Client: The target is the phosphatidylglycerol/phosphatidylinositol transfer protein from Claviceps.

Target sequence: MKISTILSALTVMGTVNPVRAVNAKNIVFNIEGCPDSAPVCIFQLGQKASLEVSFKTISTFTSTHLTMSGRYGPTRVPIPLIPTEACDTWGLQCPSEAGAQQTLKIEVPIPRKGWLRGQFELQMKLYDGKRDLLLCKTFPVEI

Starting minibinder: MSPRGRALVKALIYHLLFVVGNKQAIEMMRKKGDNDMPRLRHHQRMVAYHQRMDVETIAAEKAL

Predicted structure:
Amino acid sequence: MKISTILSALTVMGTVNPVRAVNAKNIVFNIEGCPDSAPVCIFQLGQKASLEVSFKTISTFTSTHLTMSGRYGPTRVPIPLIPTEACDTWGLQCPSEAGAQQTLKIEVPIPRKGWLRGQFELQMKLYDGKRDLLLCKTFPVEI
Amino acid sequence: MSPRGRALVKALIYHLLFVVGNKQAIEMMRKKGDNDMPRLRHHQRMVAYHQRMDVETIAAEKAL
Repeated sequence: MKISTILSALTVMGTVNPVRAVNAKNIVFNIEGCPDSAPVCIFQLGQKASLEVSFKTISTFTSTHLTMSGRYGPTRVPIPLIPTEACDTWGLQCPSEAGAQQTLKIEVPIPRKGWLRGQFELQMKLYDGKRDLLLCKTFPVEI
Repeated sequence: MSPRGRALVKALIYHLLFVVGNKQAIEMMRKKGDNDMPRLRHHQRMVAYHQRMDVETIAAEKAL
């Protein structure tokens, strides 16, 4: 069962850096200023990176844990989202019943530091309070 | 770049992002009227700490 679920996810994920979902469905990502067909999202120094994710829950949860990281060359760095609880602060309505429609809204300020220019890969993961993965998104960024 | 050089760049990015994240948390507390003074002081300490570490990391990078 778990192996076929993984294989099904890999088949659906035939596009660059697809969304991986375990306890969420109907996932729609909207990254402001980044067209869906773009091979790389382009952000400007000093702007906010704005990510919006709409999804339908499969299971119930009362709390969440949201993480973000970036791979910059050979180096992976955590990107602090404070707080890591996405209920209320990042737009989730909690408690969430199975089948509920949810919208996650994340803003990450990009420091105005010229040495940040370059390409990196962002990874966002949303977990419920039981540490089960709700969804995961990886996408390339250029600053 | 050498392994030491990569470690210094990682530290620089890490500390900068924590400055930004804690400043954002302070602003969100201000907008919501959140008066939890221990939490506000924690964020202020984190900004000061990471800003200091950023300066020290830049000094170490120049020594390469």

Consultant: Every structure and binding outcome here is predicted, not measured.

Client: What does Y14F+F18G do to the binder?

Consultant: The starting design has no reliable placement, so its Tyr14 and Phe18, in the first helix, have no assignable partners. The variant scores below it and also fails to settle, leaving no contacts to explain why. The start remains the reference.

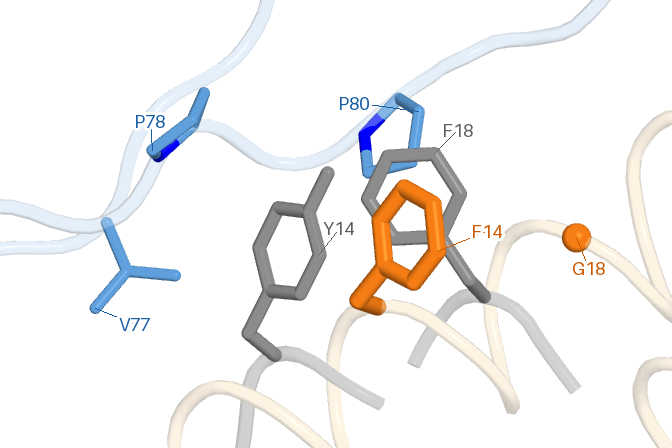
Y14F+F18G near target Val77, Pro78 and Pro80, with old side chains gray, new ones orange and target residues blue. Dashes in these pictures mark polar contacts in a single prediction; the text goes by what most predictions agree on, which may be fewer bonds.

Client: And L16V?

Consultant: Leu16, on the same helix, likewise has no defined contacts. Predicted binding is far stronger, and this becomes the reference. Val16 rests against target Pro111, Lys113 and Trp115, where a shorter nonpolar side chain probably fits more easily.

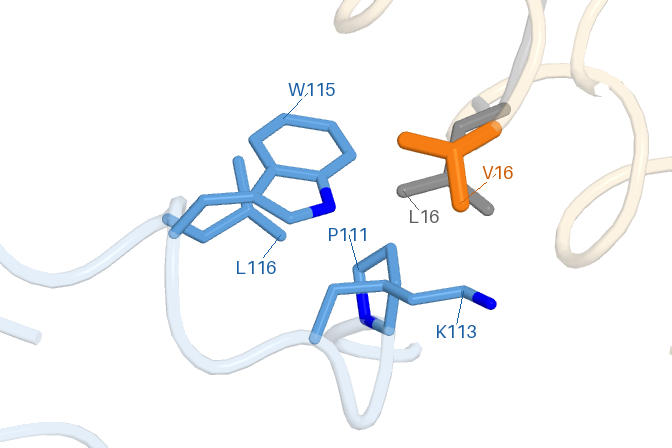
L16V beside target Pro111, Lys113, Trp115 and Leu116.

Client: What about F18G alone?

Consultant: Phe18 now lies against target Pro80. The mutation is predicted to be very damaging, with no dependable docking. Glycine removes the ring's packing and may also loosen the helix.

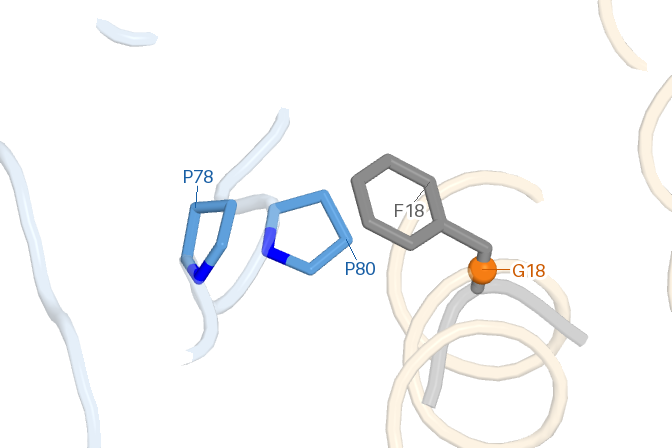
F18G near target Pro78 and Pro80.

Client: How does L17F+E61L fare?

Consultant: Leu17 touches target Pro111, while Glu61, in the second helix, has no lasting partner. This design scores far above the reference, and both mutations carry forward. Phe17 spans target Ile79, Pro80, Pro111 and Leu116, and target Ile82 trades packing with binder Ala25 for Phe18. Leu61 stays unengaged, so fuller hydrophobic packing by the ring is plausible, though neither mutation is isolated.

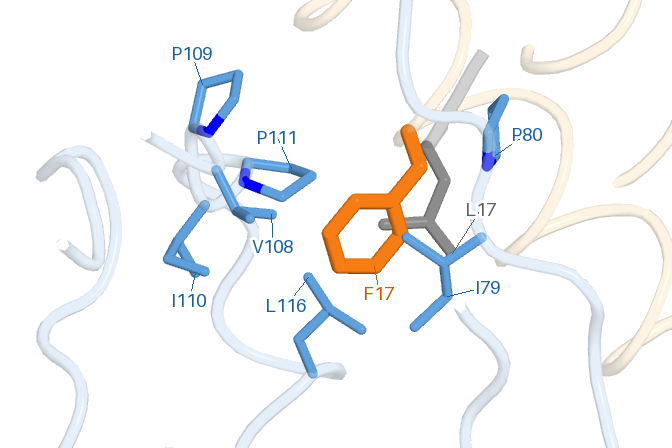
L17F among target Ile79, Pro80, Pro111 and Leu116.

Client: And Y14R+F17Y?

Consultant: Tyr14 leans on target Pro78, and Phe17 occupies that hydrophobic patch. Predicted binding is much weaker. Arg14 meets target Val77 instead, while Tyr17 hydrogen-bonds to target Tyr72 but loses Leu116. Burying a hydroxyl may be costly, as may losing the ring at position 14.

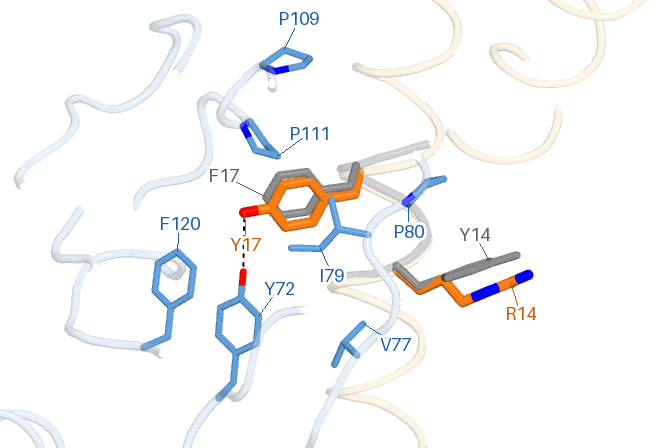
Y14R+F17Y with target Tyr72, Val77, Ile79, Pro80 and Pro111.

Client: What happens with A25W?

Consultant: Ala25 only grazes target Ile82. The design scores below the reference. Trp25 reaches target Ile82 and Pro83, and binder Phe17 adds target Val108, but binder Met28 leaves target Trp90. The bulky ring may gain its contacts at the expense of a more useful one.

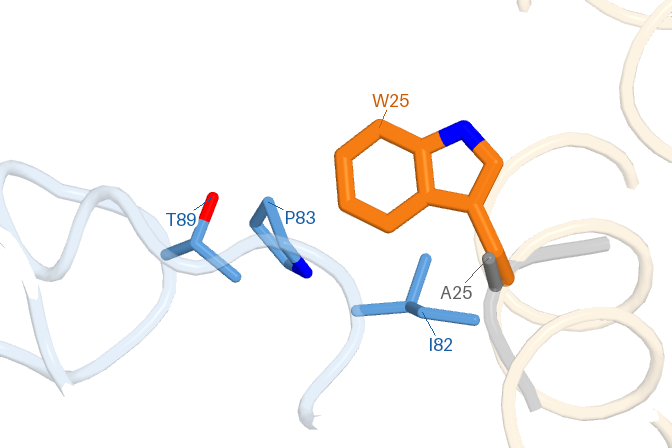
A25W beside target Ile82, Pro83 and Thr89.

Client: And M28D?

Consultant: Met28 nestles against target Thr89 and Trp90. This is predicted to be highly damaging. Asp28 holds no contact, the binder shifts, and its Gln24 loses target Pro109 and a hydrogen bond to the Glu107 backbone. A short, charged side chain probably cannot replace methionine's nonpolar reach.

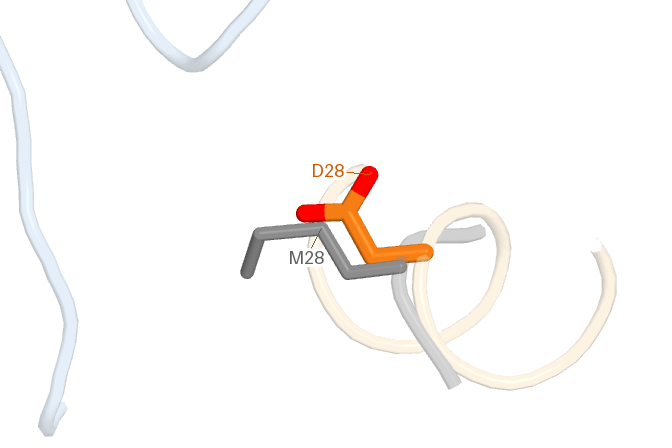
M28D, with the old binder laid onto the new pose and no target residue close enough to draw.

Client: What does Y14F do by itself?

Consultant: Tyr14 sits against target Pro78. Without its hydroxyl, the design scores far below the reference and has no convincing placement. That contact alone does not explain why the hydroxyl matters.

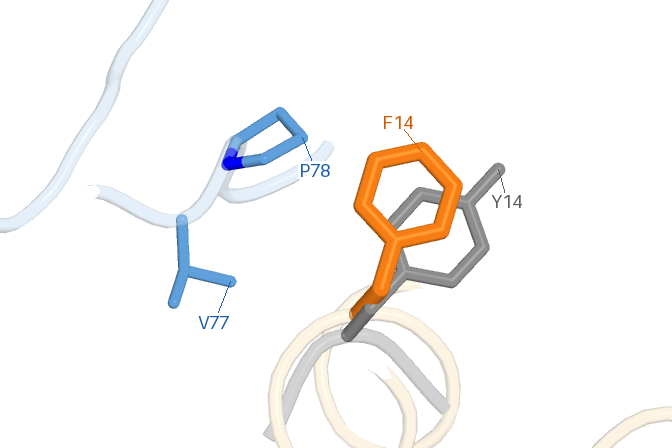
Y14F laid onto the earlier pose, near target Val77 and Pro78.

Client: How about F17L+Q24Y?

Consultant: Phe17 covers the patch around target Ile79 and Pro111; Gln24 touches target Pro109 and hydrogen-bonds to the Glu107 backbone. Predicted binding is far weaker, and docking becomes uncertain. Reduced hydrophobic filling, a lost hydrogen bond or both could be responsible.

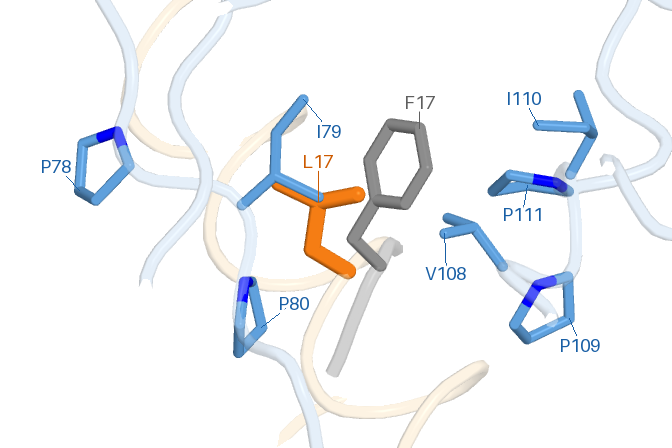
F17L laid onto the earlier pose, among target Ile79, Pro80 and Pro111.

Client: And I13N+V16E?

Consultant: Ile13 contacts target Tyr72, Val77, Trp115 and Leu116, and Val16 meets target Pro111, Lys113 and Trp115. The pair is predicted to be severely damaging. No clear arrangement emerges, probably because polar groups suit this largely nonpolar surface poorly, despite the nearby lysine.

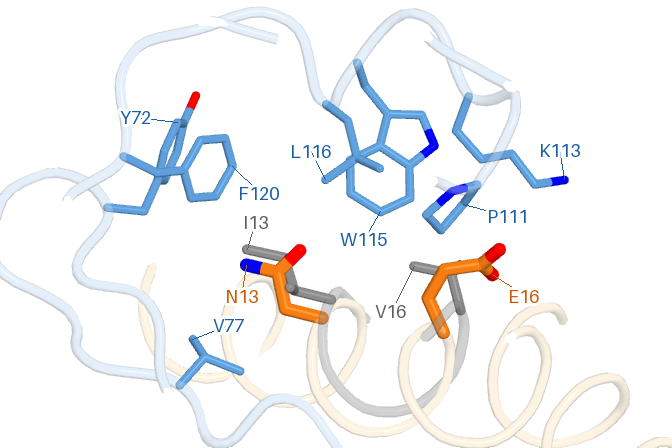
I13N+V16E laid onto the earlier pose, near target Tyr72, Val77, Lys113 and Trp115.

Client: What comes of G21A+D54E?

Consultant: Gly21 brushes target Ile82 and Pro109; Asp54, in the second helix, has no regular partner. The pair is predicted to be advantageous and joins the reference. Ala21 tucks against target Pro80 and Ile82, and Glu54 forms a salt bridge with target Lys113. Target Ile82 switches back from binder Phe18 to Ala25. Either the helix-favoring methyl or the longer acid could help.

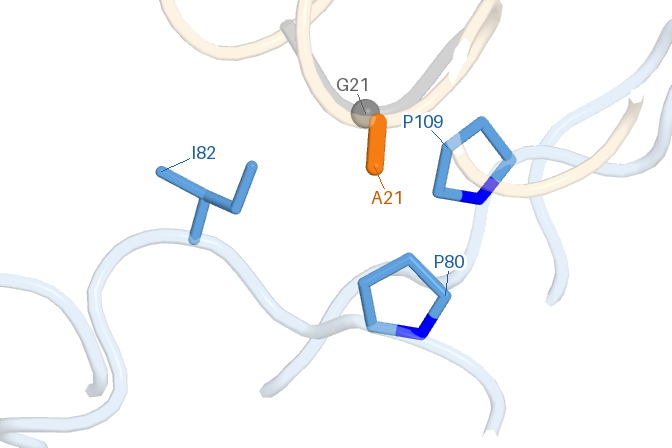
G21A beside target Pro80, Ile82 and Pro109.

Client: And I13P+K32A+E54R?

Consultant: Ile13 sits in the cluster around target Tyr72, Lys32 skims target Thr89, and Glu54 pairs with target Lys113. The design scores far below the reference. It docks differently, with Pro13 against target Leu10 and Arg71, and Ala32 and Arg54 unengaged. Proline probably distorts the helix, while charge reversal forfeits the salt bridge.

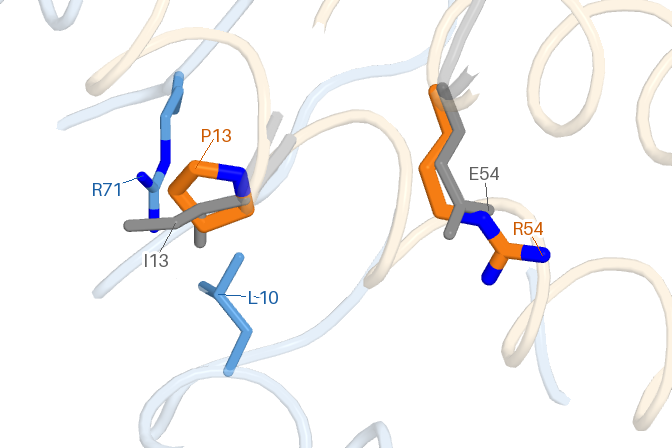
I13P+E54R, with the old binder laid onto the new pose and target Leu10 and Arg71 drawn.

Client: What about A21W+M28Y+E54H?

Consultant: Ala21 meets target Pro80 and Ile82, Met28 target Trp90, and Glu54 target Lys113. Predicted binding is much weaker, with no trustworthy placement. Tryptophan may overcrowd position 21, but the other mutations also alter contact residues.

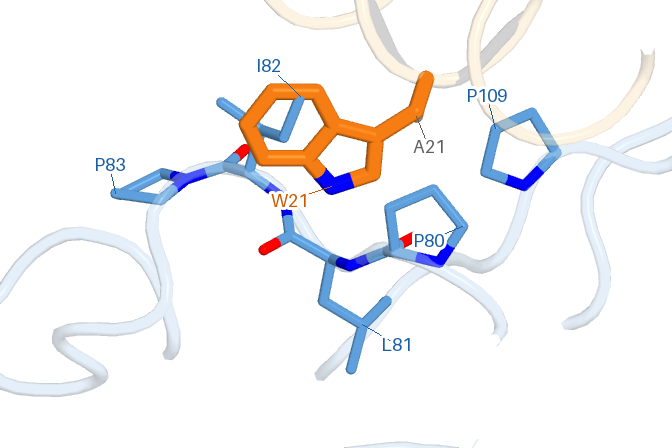
A21W laid onto the earlier pose, near target Pro80, Ile82 and Pro109.

Client: How does R6I+V16A+V55A compare?

Consultant: Arg6 lightly touches target Pro74 and Thr75, Val16 contacts target Pro111, Lys113 and Trp115, and Val55 has no consistent partner. This scores above the reference and replaces it. Ile6 settles on target Pro74, Ala16 keeps target Pro111 and Trp115, and Ala55 stays unengaged. Binder Phe17 gains target Ile110, suggesting a closer fit that cannot be credited to any one mutation.

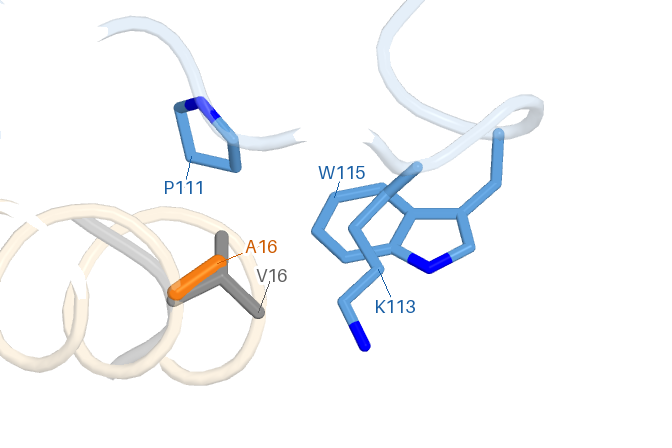
V16A beside target Pro111, Lys113 and Trp115.

Client: And F17L+A21L?

Consultant: Phe17 now reaches target Ile79, Pro80, Ile110, Pro111 and Leu116, with Ala21 on target Pro80 and Ile82. Predicted binding is weaker. Leu17 keeps only target Ile79 and Pro111, while Leu21 meets target Ile79, Pro80, Leu81 and Pro109. Extra bulk one turn along apparently does not make up for the ring.

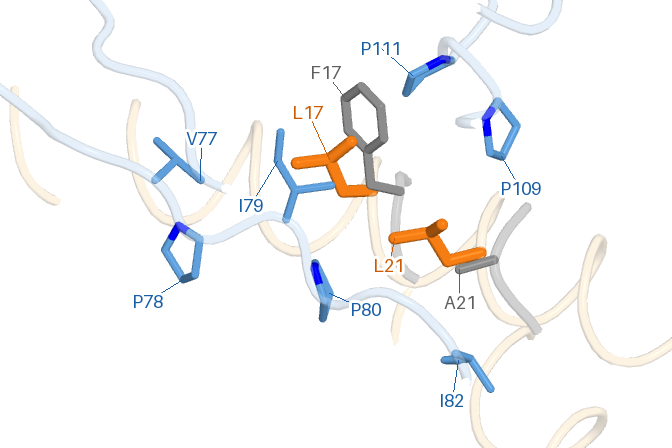
F17L+A21L among target Ile79, Pro80, Pro109 and Pro111.

Client: What does I6T+V9R+I58E do?

Consultant: Ile6 contacts target Pro74, Val9 contacts target Tyr72, and Ile58 grazes target Trp115. The combination is predicted to be tolerated, scoring about level, so the reference stays. Thr6 only skims target Pro74 and Thr75, and Glu58 remains marginal. Arg9 lies along target Tyr72 and Trp115, hydrogen-bonding to the former and to the latter's backbone. Gains and losses may cancel.

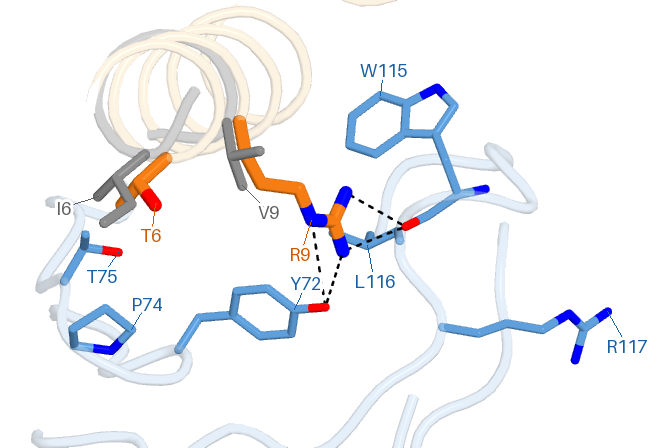
I6T+V9R near target Tyr72, Pro74, Thr75 and Trp115.

Client: Which design is best overall?

Consultant: The one carrying R6I+L16A+L17F+G21A+D54E+V55A+E61L. It scores far above the start and has a confidently predicted interface.

Its sequence: MSPRGIALVKALIYHAFFVVANKQAIEMMRKKGDNDMPRLRHHQRMVAYHQRMEAETIAALKAL

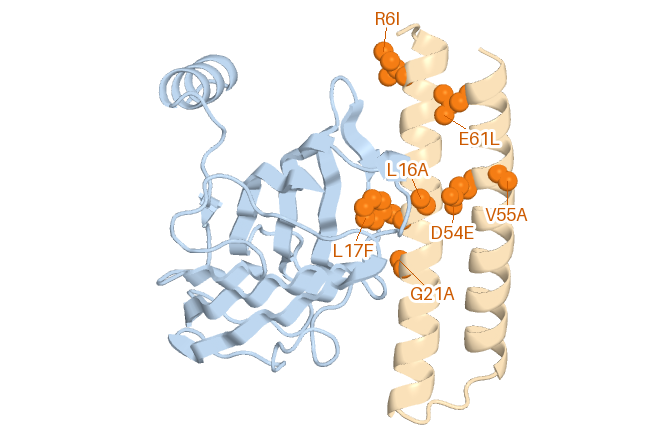
The final complex, with the target pale blue, the binder pale orange and side chains differing from the start as orange spheres.

Client: What does this target want from a binder?

Consultant: The predictions favor a mostly nonpolar helix face against the target's proline-rich surface. At its center, binder Phe17 fills a hydrophobic patch and Ile13 meets target Tyr72, Val77, Leu116 and Phe120. Small side chains suit the neighboring positions: alanine or valine at 16, and alanine at 21 and 25.

Around these, the favored binder keeps Tyr14 with its hydroxyl on target Pro78, Phe18 on target Pro80 and Met28 on target Trp90. Its Lys10 and Gln24 hydrogen-bond to the target backbone, and its Glu54 pairs with target Lys113, though none of these polar contacts is tested alone. Binder positions 6, 9 and 58 appear more permissive.

The predictions argue against glycine at 18, aspartate at 28 and tryptophan at 25. Judging from combined mutations, they also disfavor proline at 13, polar groups at 13, 16 or 17, and bulk at 21.